# Side-chain changes in a minibinder against a DUF86 domain-containing protein

The surface covered by the binder was a largely helical face of a DUF86 domain-containing protein from Actinomycetes, rich in leucine, isoleucine and methionine and bordered by polar and charged side chains. The 78-residue minibinder lay against it with two helices.

Target sequence: MSRSVSDRLRDILDAIDRCLAYQESMLSTDAALAGMAQDAVLRNIGVIGEAVNHLPADLAGRHPEIDWAAIVGMRNIVVHEYFRVEAATLADVLDTDLR

Starting binder sequence: MSARERRRRLRRFRDALRPFALLYEFAARFILEEYADEDDDDGDDDELAEAFEDTRDALEDFLEVLDESMDATMARVQ

Nothing was measured experimentally, and all structures and binding effects described here were computational predictions. Every change was made in the binder, and each variant was built on and compared with the incumbent, the best design up to that point.

## Aspartate in place of Phe20

With aspartate in place of Phe20, predicted affinity worsened sharply. The phenylalanine, on the first helix, had rested against the target's Ile48, Ile71 and Met74, and the variant could not be placed reliably on the target. A short, charged side chain probably could neither fill this hydrophobic site nor tolerate burial in it.

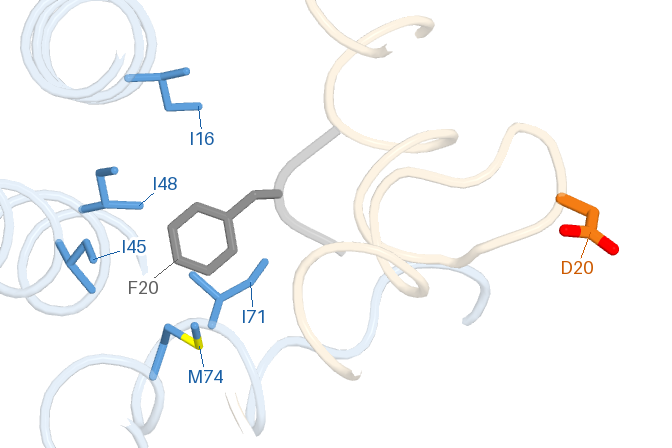
Aspartate (new side chain, orange) in place of Phe20 (old, gray), overlaid on the earlier pose, with the target's Ile16, Ile45, Ile48, Ile71 and Met74 in blue. Throughout, dashed lines are the polar contacts of just the one model drawn; a bond that most other predictions lack is treated as absent in the text.

## Proline in place of Leu22

When proline stood in place of Leu22, predicted binding rose greatly, and the variant became the incumbent. Both side chains only grazed the target's Glu65 and Ile66, but the binder settled differently. Its Phe13 left the target's Tyr82 and gained Met26 and Gln38, while its Leu10 reached Leu27. Proline often bends a helix, so the benefit may have come from repositioning the first helix.

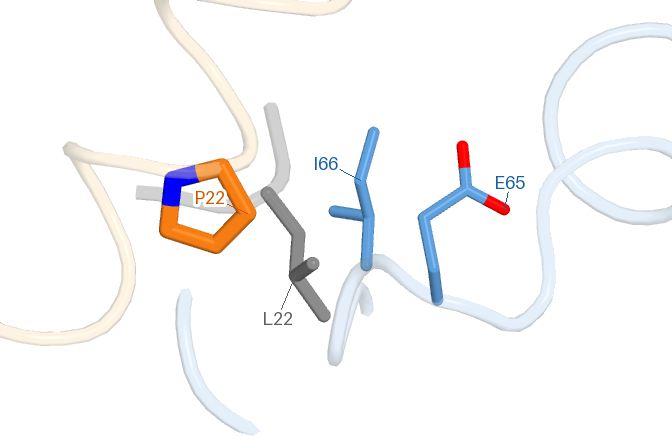
Proline in place of Leu22, beside the target's Glu65 and Ile66.

## Isoleucine in place of Phe20, glutamate in place of Phe26 and aspartate in place of Glu38

With these three changes, the binder was predicted to hold the target far less firmly, and no dependable complex emerged. Phe20 had by now lain among the target's Ile16, Ile45, Ile48 and Ile71, and Phe26 among Leu9, Leu59, His63, Ile66 and Trp68. The binder's Glu38 had made no lasting contact. Losing either buried ring was a plausible cause, although the effects were not separated.

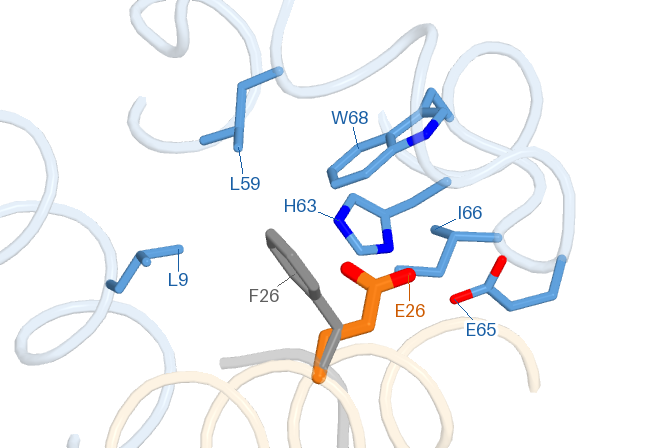
Glutamate in place of Phe26, overlaid on the earlier pose, with the target's Leu9, Leu59, His63, Ile66 and Trp68.

## Valine in place of Phe52 and threonine in place of Ser69

This pair of changes on the second helix was marked by a fall in computed affinity, and the incumbent stayed. Phe52 had leaned on the target's Leu13, which valine did not reach. Ser69 had only brushed the target's Leu27, and threonine found no steady partner. The lost ring seemed the likelier cause, though the binder's Phe13 also drew away from the target's Gln38 and Leu42.

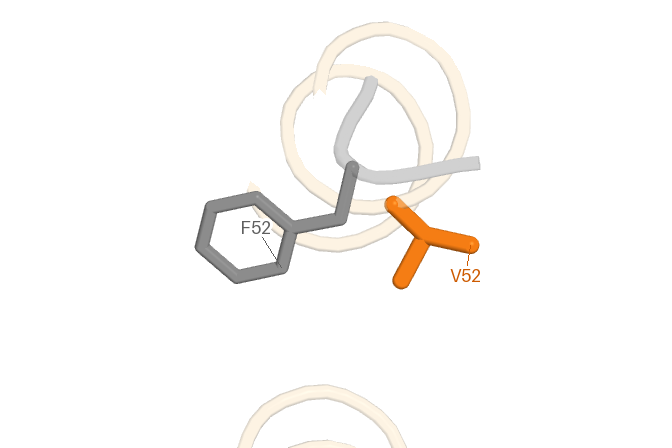
Valine in place of Phe52, with the old binder laid onto the new pose and no target residue near enough to draw.

## Histidine in place of Tyr24 and leucine in place of Phe30

Evaluated together, these changes helped predicted binding, and both were carried forward. Histidine kept the tyrosine's contacts with the target's Leu13 and Ile16, while leucine kept Leu9 and Leu59 but gave up Val5. Elsewhere, the binder's Phe20 gained the target's Cys19 and Met74, and its Glu34 reached Met1. Smaller side chains may have let the first helix seat better, but neither could be credited alone.

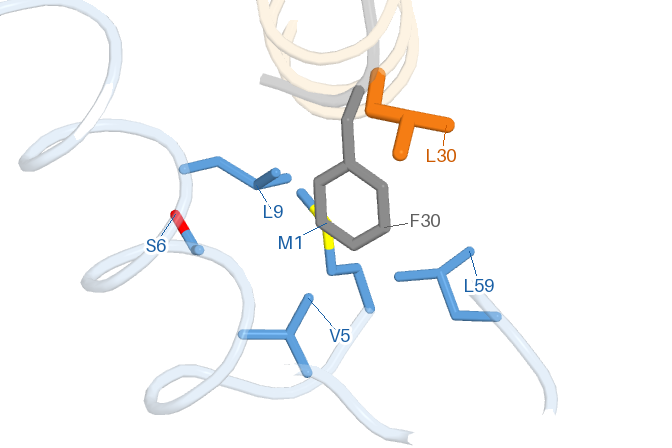
Leucine in place of Phe30, with the target's Met1, Val5, Ser6, Leu9 and Leu59.

## Histidine in place of Ile31 and tryptophan in place of Tyr35

After these two changes, predicted affinity worsened greatly. Ile31 had packed against the target's Leu9 and Arg10, whereas histidine offered only a hydrogen bond to Arg10. Tyr35 had both touched and hydrogen-bonded to that arginine, and tryptophan made no stable contact. The new polar bond apparently did not repay what the two positions lost near the end of the first helix.

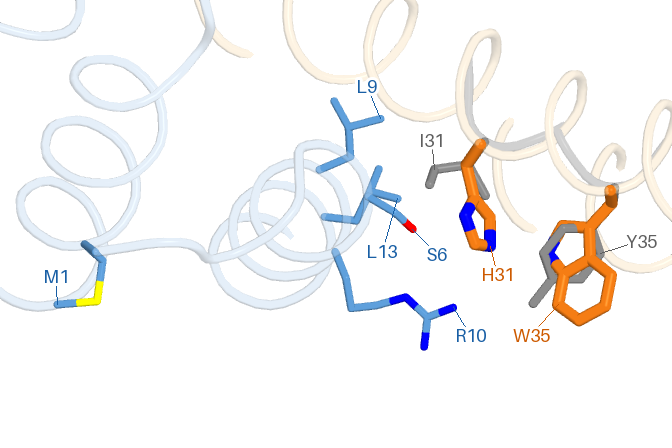
Histidine in place of Ile31 and tryptophan in place of Tyr35, with the target's Leu9, Arg10 and Leu13.

## Asparagine in place of Thr55

When asparagine stood in place of Thr55, predicted binding dropped steeply, and the binder had no convincing position on the target. From the second helix, the threonine had hydrogen-bonded to the target's Asp17. Asparagine can also donate hydrogen bonds, so the site probably depended on threonine's particular reach and shape as well as its polarity.

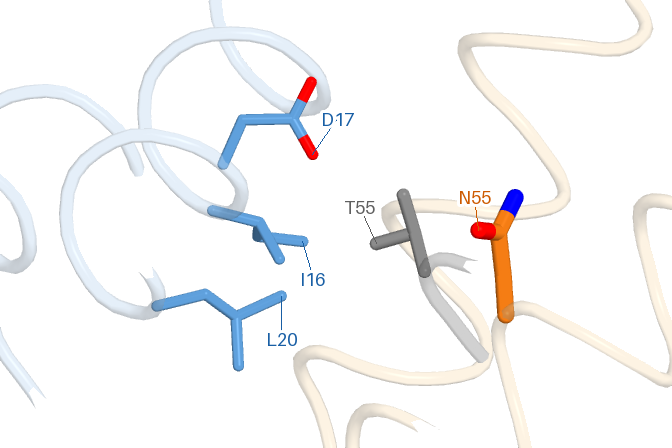
Asparagine in place of Thr55, overlaid on the earlier pose, with the target's Ile16, Asp17 and Leu20.

## Proline in place of Ala16, valine in place of Phe20 and leucine in place of Phe62

With this combination, the modelled binder held the target much less firmly and adopted no reliable pose. Ala16 had touched the target's Met74, Phe20 had filled the site around Ile45 and Ile48, and Phe62 had covered Leu20, Gln23 and Met26. Two rings were exchanged for smaller side chains while another proline entered the first helix, and any of these could have been responsible.

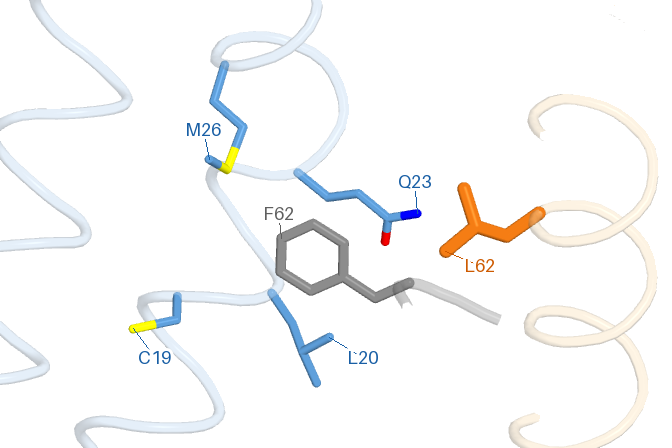
Leucine in place of Phe62, overlaid on the earlier pose, with the target's Cys19, Leu20, Gln23 and Met26.

## Glutamate in place of Arg9 and isoleucine in place of Ala16

These changes registered as a decline in computed affinity. Arg9 had hydrogen-bonded to the target's Gln38 and lain against Glu81 and Tyr82, whereas glutamate merely skimmed Gln38. Isoleucine kept the alanine's contact with the target's Met74 and added Ile45. A negative charge near Glu81 may have been unfavorable, or the larger residue at position 16 may have crowded the interface.

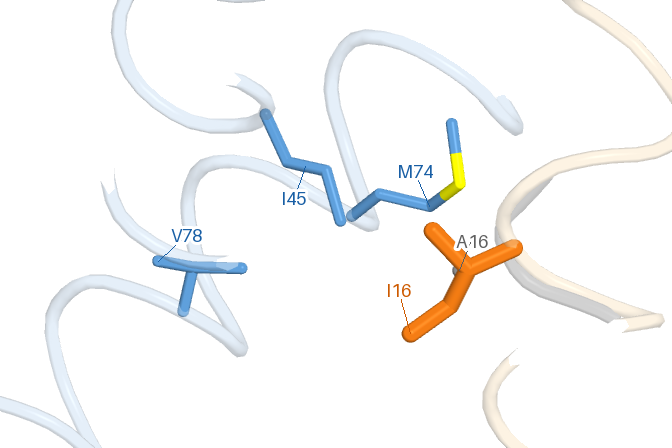
Isoleucine in place of Ala16, with the target's Ile45, Met74 and Val78.

## Tyrosine in place of Phe52

Tyrosine in place of Phe52 hurt predicted binding badly. The ring still met the target's Leu13, although the binder's Phe20 lost Cys19 and its Glu34 lost Met1. These modest differences did not explain so large an effect. Together with the earlier valine variant, the result suggested a preference for an aromatic ring without a polar group.

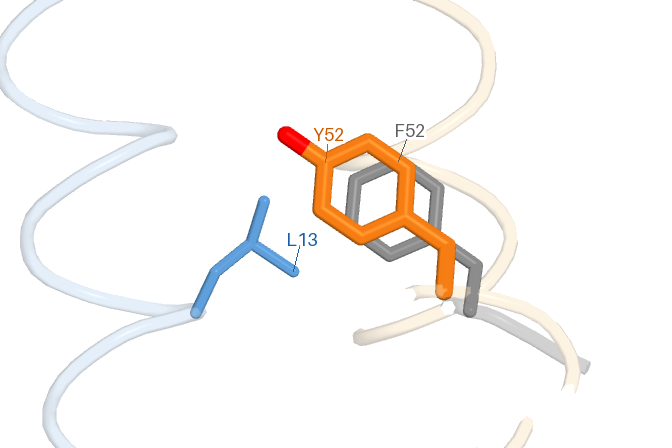
Tyrosine in place of Phe52, beside the target's Leu13.

## Proline in place of Arg29

With proline in place of Arg29, predicted affinity worsened severely, and no credible complex was obtained. The arginine had been only marginally in contact with the target's His63 and Glu65, so the cause probably lay in the backbone. Unlike the proline at position 22, this one may have distorted the helix in a way that displaced the neighboring Phe26 and Leu30.

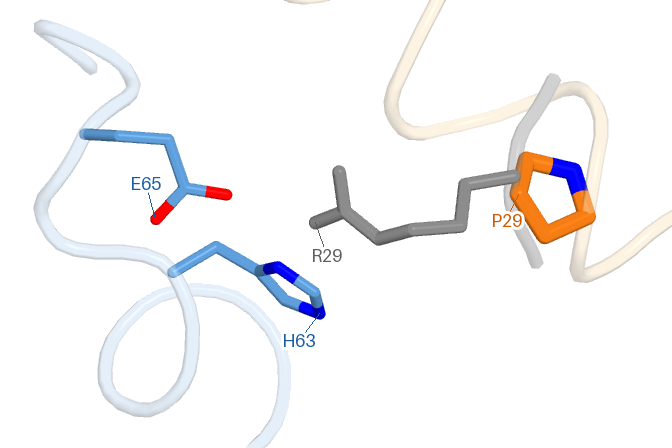
Proline in place of Arg29, with the target's His63 and Glu65.

## Isoleucine in place of Leu59

When isoleucine stood in place of the binder's Leu59, predicted binding went down. Leucine had reached from the second helix to the target's Ile16 and Leu20, but isoleucine retained only Leu20. The binder's Glu34 also lost its hold on the target's Met1 and Ser6. Branching closer to the backbone seemed to fit less well, despite equal size.

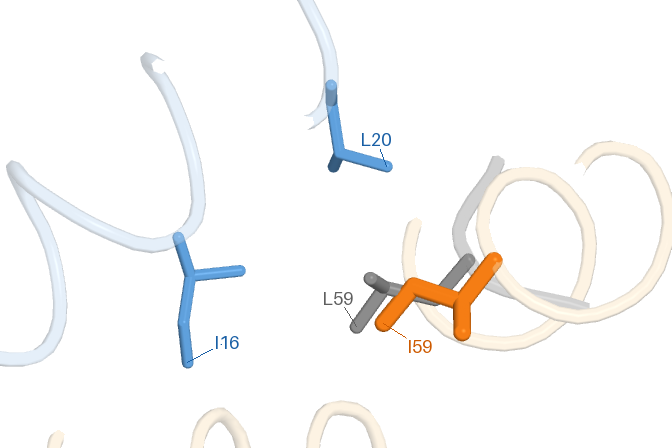
Isoleucine in place of the binder's Leu59, with the target's Ile16 and Leu20.

## Serine in place of Glu34

With serine in place of Glu34, the binder was expected to hold the target less firmly. The glutamate had lain against the target's Met1 and hydrogen-bonded to Ser6, and serine maintained neither contact. It was presumably too short to bridge this edge of the interface.

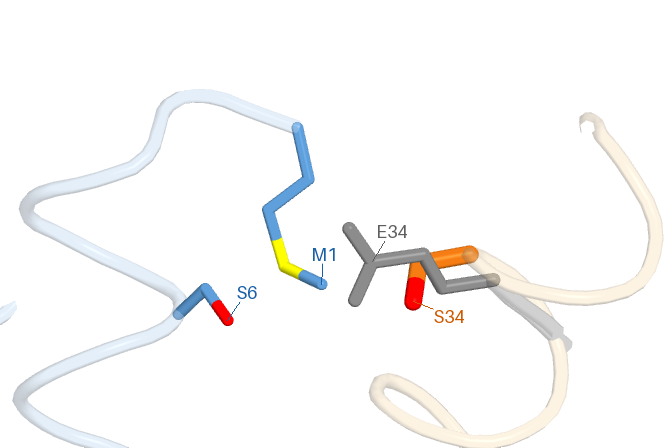
Serine in place of Glu34, with the target's Met1 and Ser6.

## Leucine in place of Ala3, asparagine in place of Arg9 and phenylalanine in place of Arg12

These three changes brought a rise in computed affinity and gave a new incumbent. Position 3 had no steady target contact before or after, and asparagine gave up Arg9's hydrogen bond to the target's Gln38 along with its packing against Glu81 and Tyr82. Arg12 had touched the target's Ile77 and Glu81, whereas phenylalanine settled against Leu42, Met74 and Ile77. Covering this hydrophobic patch was the most plausible source of the gain, though that change was never tested alone.

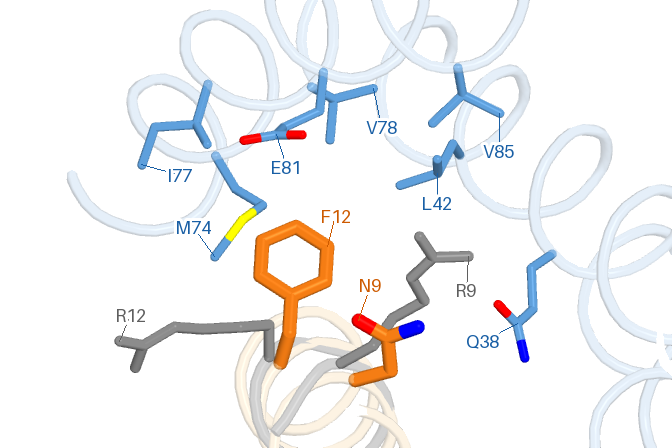
Phenylalanine in place of Arg12 and asparagine in place of Arg9, with the target's Gln38, Leu42, Met74, Ile77 and Glu81.

## Leucine in place of Asn9, isoleucine in place of Leu30 and arginine in place of Phe62

On evaluation, this combination did great harm to predicted binding. Leucine at position 9 gained packing against the target's Leu27 and Gln38, but isoleucine at position 30 lost the target's Leu59, and arginine kept only Gln23 from the patch beneath Phe62. The binder's Phe12 and Phe13 both lost the target's Leu42. The hydrophobic packing surrendered probably outweighed what was gained.

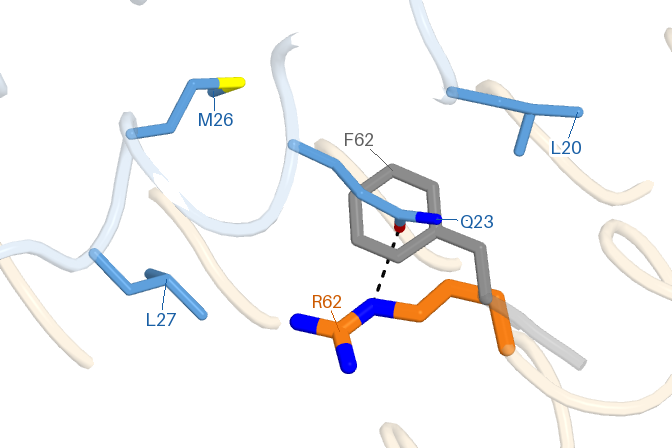
Arginine in place of Phe62, with the target's Leu20, Gln23, Met26 and Leu27.

## Alanine in place of Leu17, valine in place of Phe20 and methionine in place of Tyr35

After these changes, predicted affinity worsened markedly, and the binder could not be positioned with confidence. Leu17 had rested on the target's Cys19 and Phe20 in its isoleucine-lined site, while Tyr35 by now only skirted Arg10. Shrinking both Leu17 and Phe20 probably left the center of the interface underfilled.

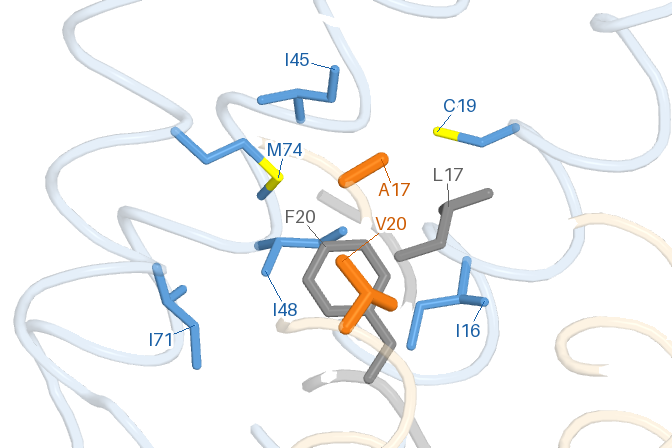
Valine in place of Phe20 and alanine in place of Leu17, with the target's Ile16, Cys19, Ile45, Ile48 and Ile71.

## Proline in place of Leu17, tyrosine in place of Phe20 and proline in place of Glu34

When these three changes were made, predicted binding fell a long way, and the pose became uncertain. They replaced the leucine on the target's Cys19, added a hydroxyl to a ring surrounded by isoleucines, and removed Glu34's links to the target's Met1, Ser6 and Arg10. The prolines may also have disrupted the first helix, so tyrosine could not be judged by itself.

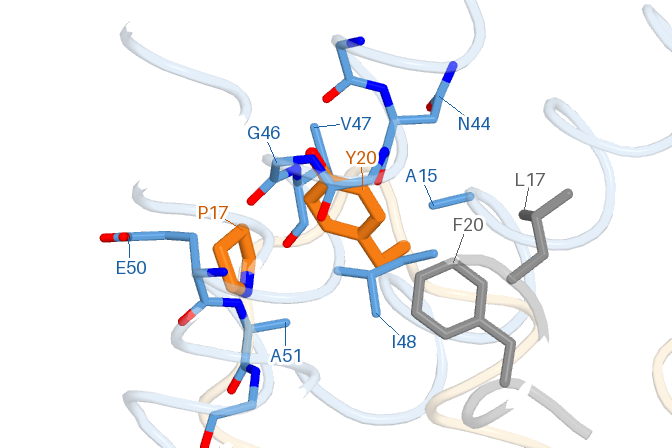
Tyrosine in place of Phe20 and proline in place of Leu17, overlaid on the earlier pose, with target residues including Ile45, Ile48 and Val52.

## Asparagine in place of Phe13

With asparagine in place of Phe13, the binder was predicted to hold the target far less firmly. The ring had nestled among the target's Met26, Gln38, Val41, Leu42 and Ile45, and asparagine engaged none of them steadily. The binder shifted, its Phe12 losing the target's Leu42 and its Phe20 losing Ile16, which suggested that Phe13 anchored the neighboring contacts too.

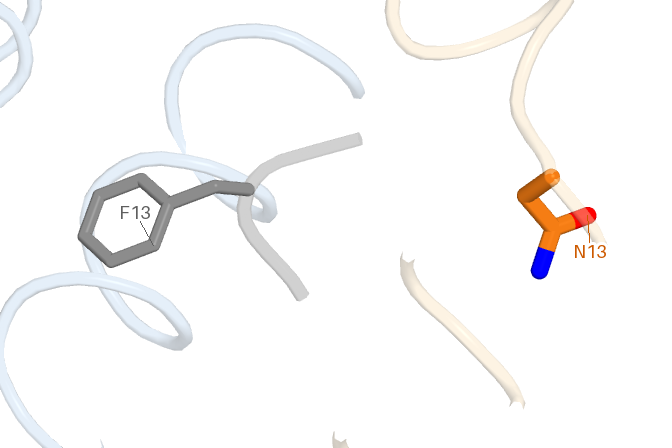
Asparagine in place of Phe13, with the old binder laid onto the new pose and no target residue near enough to draw.

## The final design and the preferences of the target

The best design carried leucine in place of Ala3, asparagine in place of Arg9, phenylalanine in place of Arg12, proline in place of Leu22, histidine in place of Tyr24 and leucine in place of Phe30. It was predicted to bind far better than the starting design, through a confidently modelled interface.

Final binder sequence: MSLRERRRNLRFFRDALRPFAPLHEFAARLILEEYADEDDDDGDDDELAEAFEDTRDALEDFLEVLDESMDATMARVQ

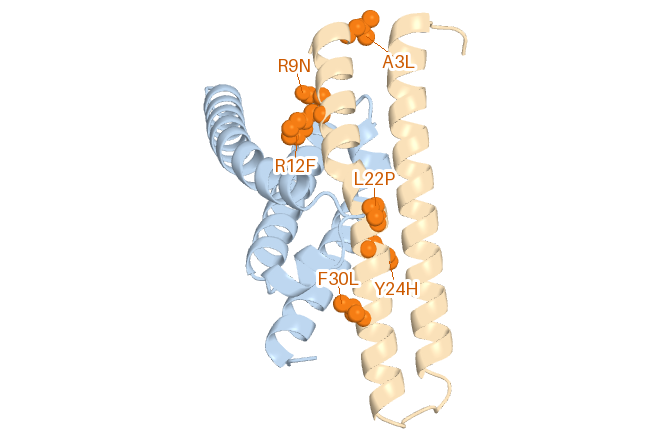
The whole final complex, with the target in pale blue, the binder in pale orange and side chains that differ from the start as orange spheres.

The predictions favored a hydrophobic stripe along the binder's first helix. Single changes best supported a large nonpolar ring at position 13, against the target's Met26, Val41, Leu42 and Ile45, and at position 20, among Ile16, Ile45, Ile48 and Ile71. Phe12 extended the stripe toward the target's Met74 and Ile77, while Leu23, Phe26, Leu30 and Ile31 covered the surface from Trp68 to Leu9. On the second helix, the predictions favored phenylalanine at position 52 and leucine at 59, and, on evidence from combined changes, phenylalanine at 62.

The favored polar side chains were threonine at position 55, bonded to the target's Asp17, and glutamate at 34, reaching Ser6 and Arg10. The predictions argued against charged, polar or smaller replacements for the anchoring phenylalanines, and even against close analogues at positions 52, 55 and 59. Proline was favored at position 22, where it accompanied a shift in pose, but was disfavored at 29 and appeared elsewhere in that helix only in variants predicted to bind far worse.